The binder covered a patch of deoxyuridine 5'-triphosphate nucleotidohydrolase made up of a short helix, neighboring strands and the loops beside them. Exposed aromatic rings and small alanines lay among charged side chains on this surface, and the binder was a helical miniprotein of 67 residues.

Target sequence: MPCSEDIAAVSPSKRARPSEAPQRLRFMRLSEHATAPTRGSALAAGFDLYSAYDYTIPPMEKALVKTDIQIALPSGCYGRVAPRSGLAAKHFIDVGAGVIDEDYRGNVGVVLFNFGKEKFEVKKGDRIAQLICERIYYPEIEEVQGLEDTERGAGGFGSTGKN

Starting binder: MTFEEMKDDEAFREELGRDAMRNPGFLREFMLRFYAAEEAARRAGSGEPVDFARFYRDFMAEQRRRQ

Predicted starting complex, target first:
Amino acid sequence: MPCSEDIAAVSPSKRARPSEAPQRLRFMRLSEHATAPTRGSALAAGFDLYSAYDYTIPPMEKALVKTDIQIALPSGCYGRVAPRSGLAAKHFIDVGAGVIDEDYRGNVGVVLFNFGKEKFEVKKGDRIAQLICERIYYPEIEEVQGLEDTERGAGGFGSTGKN
Amino acid sequence: MTFEEMKDDEAFREELGRDAMRNPGFLREFMLRFYAAEEAARRAGSGEPVDFARFYRDFMAEQRRRQ
Repeated sequence: MPCSEDIAAVSPSKRARPSEAPQRLRFMRLSEHATAPTRGSALAAGFDLYSAYDYTIPPMEKALVKTDIQIALPSGCYGRVAPRSGLAAKHFIDVGAGVIDEDYRGNVGVVLFNFGKEKFEVKKGDRIAQLICERIYYPEIEEVQGLEDTERGAGGFGSTGKN
Repeated sequence: MTFEEMKDDEAFREELGRDAMRNPGFLREFMLRFYAAEEAARRAGSGEPVDFARFYRDFMAEQRRRQ
């Protein structure tokens, strides 16, 4: 009778946990001016968002830059609109009001602030921000009469832990 | 080093860009505080520009202490 020790020769299965990677960011163009969101690399934190129109943003002013896309975020995520590092570093462009709720179906707009000393030109098709899908919990809210202390909140004991 | 000289420095760009991407409001706080320092120097009658490199370094040191 053959020995079944071959089981020991097989490494524990590297059965990948069911991957969260198949979740998708779905989108639709609202006009011919839209550019599809893109990921700069497979591990990039977010998707590039593109301007659908031209804008000029004077120093210390802002503009609402339209992408002309709608999106459907993956279940359990909100969308965070974050600056592109290059625009922030070279031109001091920041993003305002960057939360997109999971159920938002309007035109995705990006508020850009120009904190630089020179006007900033946005051209149709420019990458203006990135969209990061961030997992969150949706707890129900509960009012209570008191809350437990924590190490941070209470002060008392344990800030060094090893005491 | 001046604002104009520093903004083209590659090491500066990489560091600032990472922090701006990772930390909401970082760039706004940095630039507004820089402009406030420039205004204070102007009101004090200084003809000297604010030392941008020193301001940046001091700002970054403060941010590290808050982490």

All structures and outcomes here were computed, and no affinity was measured.

At the start, binder F3, K7, F12, L16, L27 and M31 surrounded target F92, while binder R28, M31, L32 and Y35 lay against target F115. Binder E38 formed a salt bridge with target K117. Each round mutated the current lead, initially the starting binder.

## Round 1: L16→Y

Binder L16, in helix 2, rested against target F92. With L16→Y, predicted binding suffered, and the lead stayed. The variant could not be placed reliably on the target, but a larger ring with a polar tip may have fitted poorly in the leucine's space.

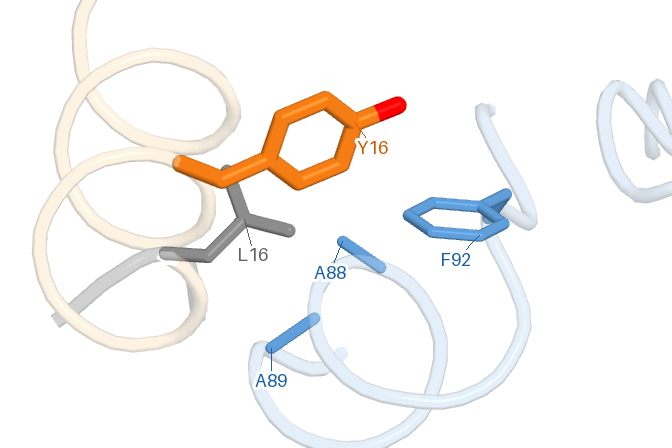
L16→Y beside target A88, A89 and F92, with the old side chain gray, the new one orange and target residues blue. The close-ups each come from a single predicted structure, whose polar contacts are dashed; the discussion ignores those that don't recur across predictions.

## Round 2: L16→V/R57→A

This pair shortened the leucine beside target F92 and trimmed binder R57, in helix 4, which had no consistent target contact. Modelled binding moved downward, and neither mutation was kept. No dependable binding arrangement emerged, and the loss could not be assigned to either change.

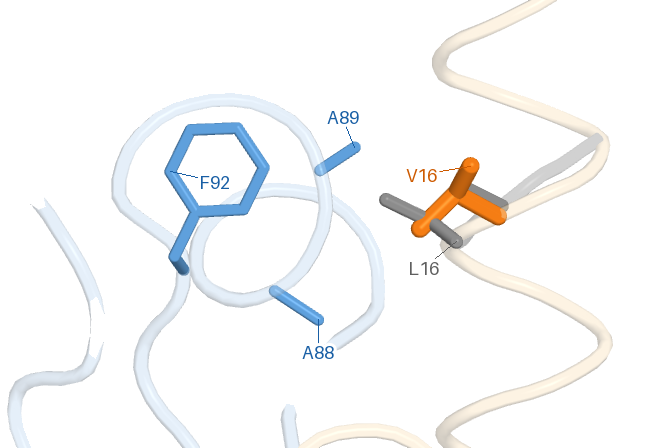
L16→V near target A88, A89 and F92.

## Round 3: M21→V

Binder M21, in helix 2, only grazed target R80, A82, P83 and Q130. M21→V was expected to strengthen the complex, and the variant became the current lead. V21 sat against target S85 and made a backbone hydrogen bond to target R80. Elsewhere, a like-charge approach between binder E4 and target E118 disappeared. The compact valine probably seated better than the long, flexible methionine.

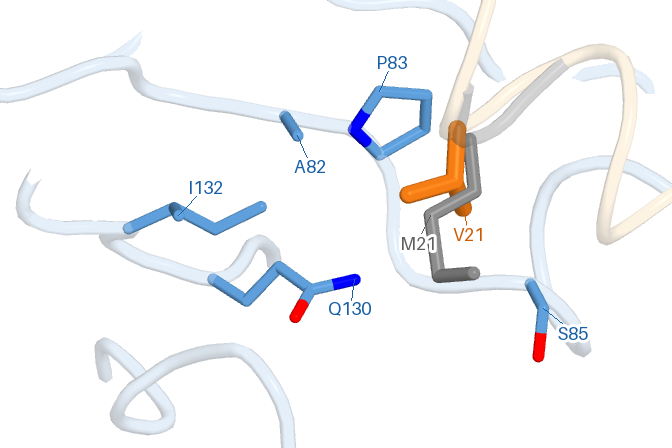
M21→V among target A82, P83, S85, Q130 and I132.

## Round 4: L27→S/R28→N

In binder helix 3, L27 contacted target A88, F92 and D94, and R28 lay against target F115. The L27→S/R28→N variant was predicted to bind far less tightly than the current lead and was dropped. Its position on the target was uncertain. Short polar side chains plausibly left both target rings poorly covered, though the separate effects were unknown.

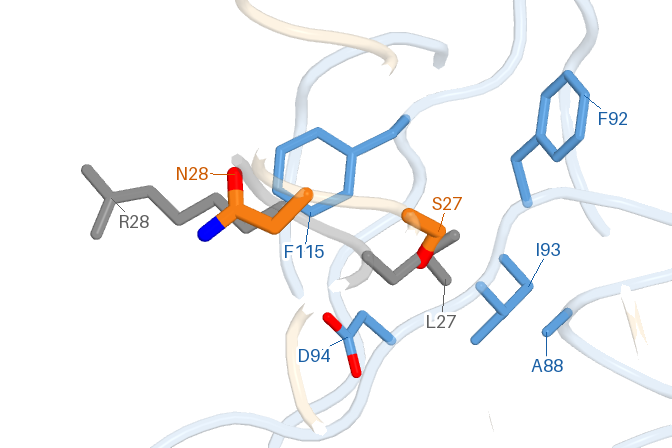
L27→S/R28→N near target A88, F92, I93, D94 and F115.

## Round 5: R28→W

Here the binder arginine against target F115 was replaced alone. The change hurt predicted binding and was not kept. W28 still met target F115, so the contacts did not explain the decline. Arginine's flexibility, or its positive charge near target D94, may have mattered.

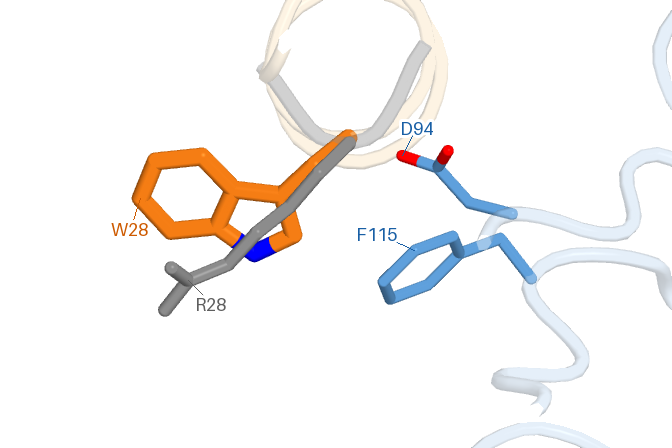
R28→W beside target D94 and F115.

## Round 6: R13→Q/D19→N

Binder R13 touched target A89 and K90, bringing its positive charge close to the lysine's, while D19, also in helix 2, made no regular contact. Predicted binding improved greatly, and both mutations entered the current lead. Q13 kept the arginine's contacts without its charge, and N19 stayed off the interface. Relief of repulsion was the likely reason, although neither mutation was tried alone.

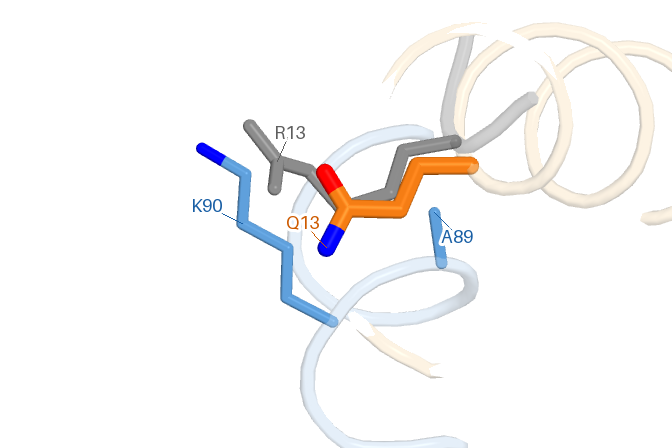
R13→Q beside target A89 and K90.

## Round 7: G17→N

Binder G17, in helix 2, lightly brushed target S85 and A89. After G17→N, computed binding fell steeply, and the glycine stayed. N17 hydrogen-bonded to the backbone of target G86 and A89, and binder L16 reached target A89. However, binder Q13 lost target K90 and binder V21 lost target S85. The added side chain probably wedged apart two closely fitting helices.

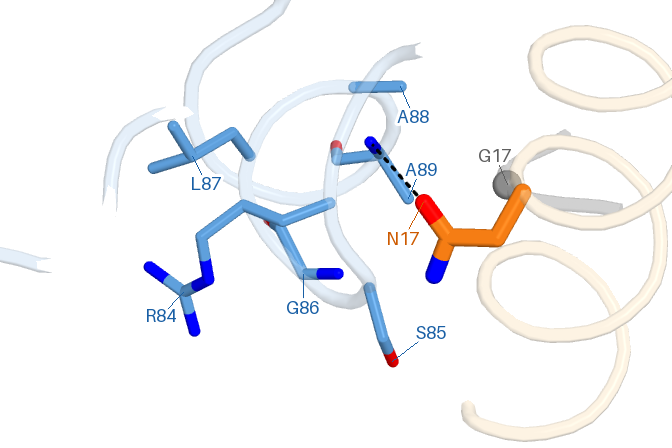
G17→N against target R84, S85, G86, L87, A88 and A89.

## Round 8: R33→S

Binder R33, in helix 3, had no lasting contact with the target. R33→S was expected to leave the complex about as stable, and the lead was unchanged. S33 made no steady contact either, consistent with a position outside the interface. Binder Y35 no longer lay against target F115, at no evident cost.

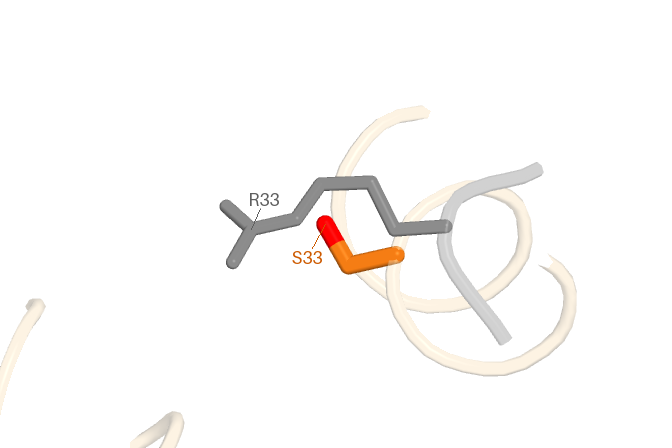
R33→S, with no target residue close enough to be drawn.

## Round 9: R28→Y

The binder arginine beside target F115 was exchanged for another aromatic residue. This variant was predicted to bind less tightly than the current lead and was set aside. Y28 touched target F115, but binder L32 and Y35 lost their packing there, and binder L27 lost a contact that it made with target I93 in the lead. Together with the tryptophan result, this suggested that a rigid ring suited the position less well than arginine.

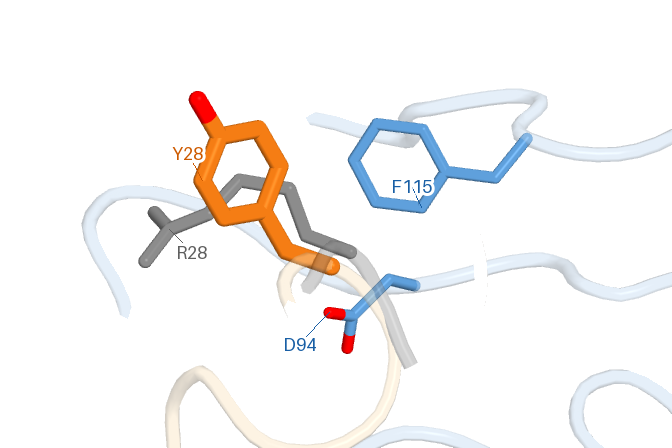
R28→Y beside target D94 and F115.

## Round 10: L16→V/F26→W

Binder L16 lay against target F92, whereas F26, in helix 3, had no consistent target contact. The double change was roughly neutral for predicted binding and was not adopted. V16 touched target A89 instead of F92, W26 stayed off the interface, and binder L27 lost target I93. Valine was thus tolerated in this setting, so its earlier decline may have depended on the accompanying mutation or the earlier lead.

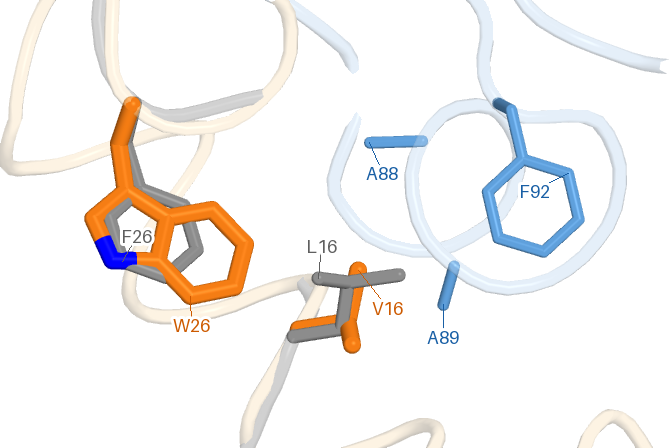
L16→V/F26→W with target A88, A89 and F92.

## Round 11: L16→F/A20→L

Both mutations enlarged side chains in binder helix 2, where L16 met target F92 and A20 only skimmed target P83 and A88. Predicted binding suffered badly, and the pair was discarded. F16 touched target A89 and F92, and L20 pressed against target A88. Binder L27 lost target A88 and gained target F115. The combined bulk probably crowded L27 out of place.

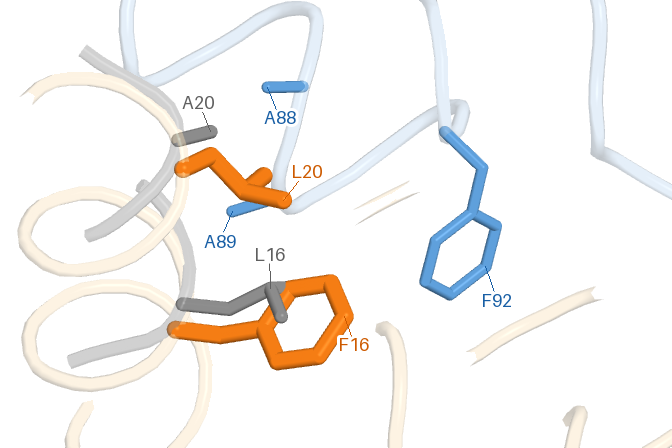
L16→F/A20→L against target A88, A89 and F92.

## Round 12: V21→A/L27→N

Binder V21 contacted target S85 and made a backbone hydrogen bond to target R80, while binder L27 covered target A88, F92, I93 and D94. Modelled binding dropped far below that of the current lead, which was retained. A21 made only glancing contacts. N27 still touched target F92 and formed hydrogen bonds involving backbone atoms with target A88, I93 and D94.

Binder R28 also gained a backbone hydrogen bond to target D94, and binder L16 reached target A89, while binder Y35 lost its packing against target F115. The new polar bonds apparently did not repay the nonpolar surface removed at the two positions.

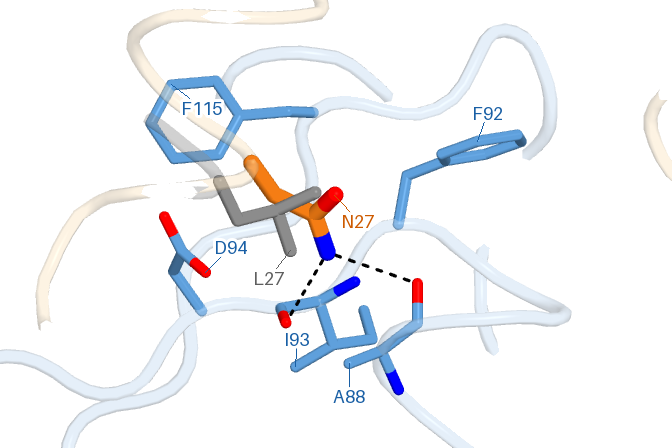
L27→N among target A88, F92, I93, D94 and F115.

## Round 13: Q63→M

Binder Q63, in helix 4, did not regularly touch the target. Q63→M was expected to make little difference to the complex and was not carried forward. M63 likewise stayed clear of the interface, which probably explained the result.

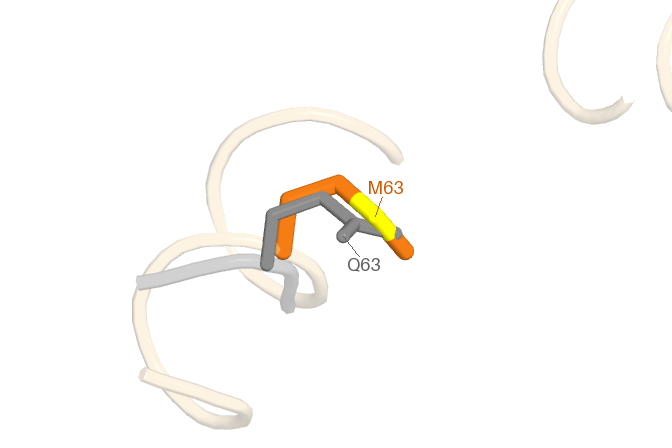
Q63→M, with no target residue near enough to be shown.

## Round 14: V21→Y/M31→V

Binder V21 engaged target R80 and S85, and binder M31, in helix 3, spanned target F92 and F115. The variant was predicted to bind less tightly, so the lead stood. Y21 kept the backbone hydrogen bond but lay against target A45 instead of S85, and V31 still touched both rings.

The binder shifted as a whole: its D8 formed a salt bridge with target K90, and its F12 and L16 reached target A89. Meanwhile binder F3, L16 and L27 lost target K117, F92 and I93, respectively. Either size change could have prompted this less favorable seating.

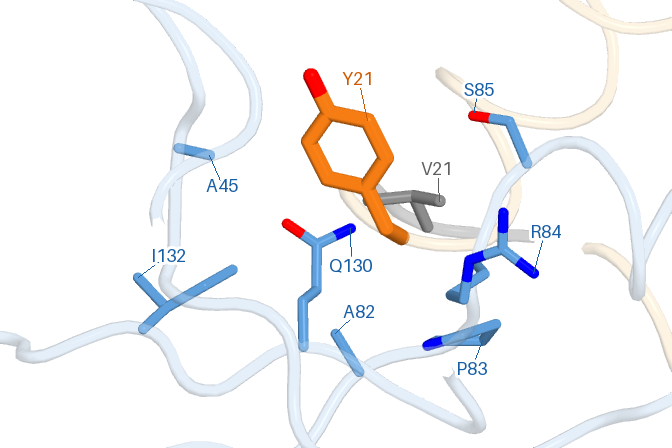
V21→Y near target A45, A82, P83, R84, S85, Q130 and I132.

## Round 15: G17→H

The binder glycine that brushed target S85 and A89 was given an imidazole side chain. The change severely hurt predicted binding and was rejected. H17 met target R84 and S85, but binder V21 lost target S85 and binder L27 lost target I93. As with asparagine, there seemed to be too little room for the side chain.

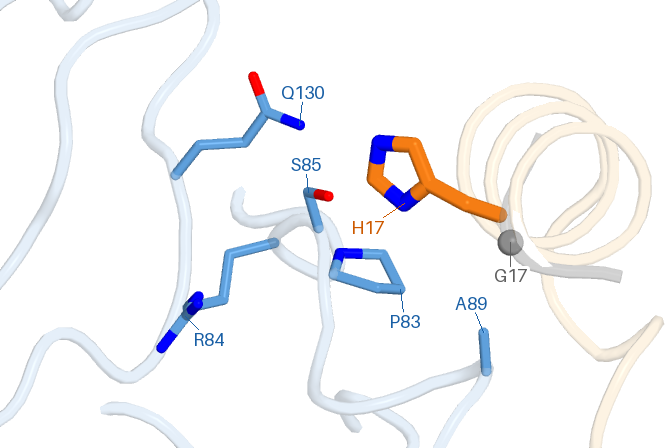
G17→H against target P83, R84, S85, A89 and Q130.

## Round 16: Y35→E

Binder Y35, in helix 3, lay against target M60, F115 and K117 and hydrogen-bonded to the backbone of F115. With Y35→E, predicted binding suffered greatly, and the tyrosine was kept. E35 only grazed target K117, forming no salt bridge despite the opposite charge. Losing both the ring's broad surface and its hydroxyl was the likely cause.

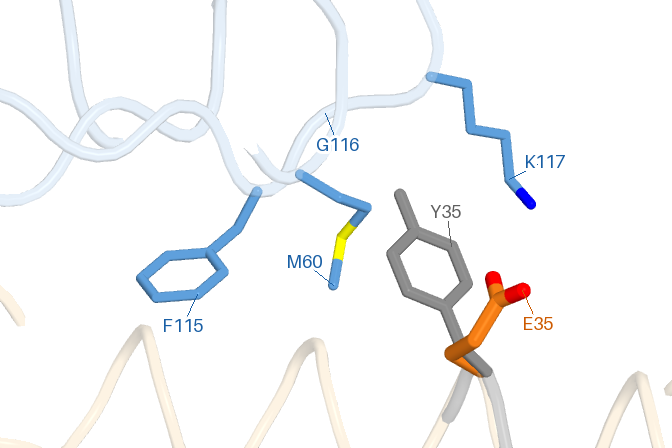
Y35→E near target M60, F115, G116 and K117.

## What the target favored

The best design carried R13→Q/D19→N/M21→V. It had a confidently modelled interface and was predicted to bind far better than the starting binder.

Final binder: MTFEEMKDDEAFQEELGRNAVRNPGFLREFMLRFYAAEEAARRAGSGEPVDFARFYRDFMAEQRRRQ

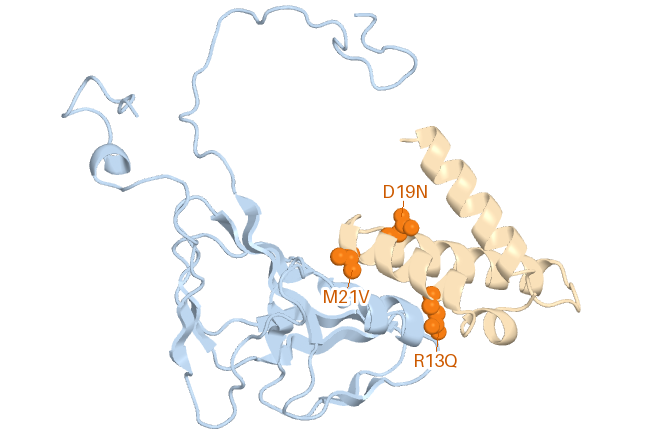
The final complex, with the target pale blue, the binder pale orange and side chains that differ from the start as orange spheres.

The predictions favored nonpolar cover for the target's two exposed rings: binder F3, L16, L27 and M31 around target F92, and binder M31, L32 and Y35 against target F115. Binder position 35 preferred tyrosine, with its ring and hydrogen bond, to glutamate, and position 28 preferred arginine to aromatic residues. The salt bridge from binder E38 to target K117 persisted, though it was never tested.

Along the target's short helix, the predictions favored glycine at binder position 17, compact valine at 21 and, judging from a paired change, neutral glutamine at 13 beside target K90. They argued against side chains such as asparagine or histidine at 17 and against tyrosine at 16. On the evidence of paired mutations, they also disfavored added bulk across 16 and 20 and small polar residues at 27. New hydrogen bonds did not rescue variants that disturbed the close nonpolar fit.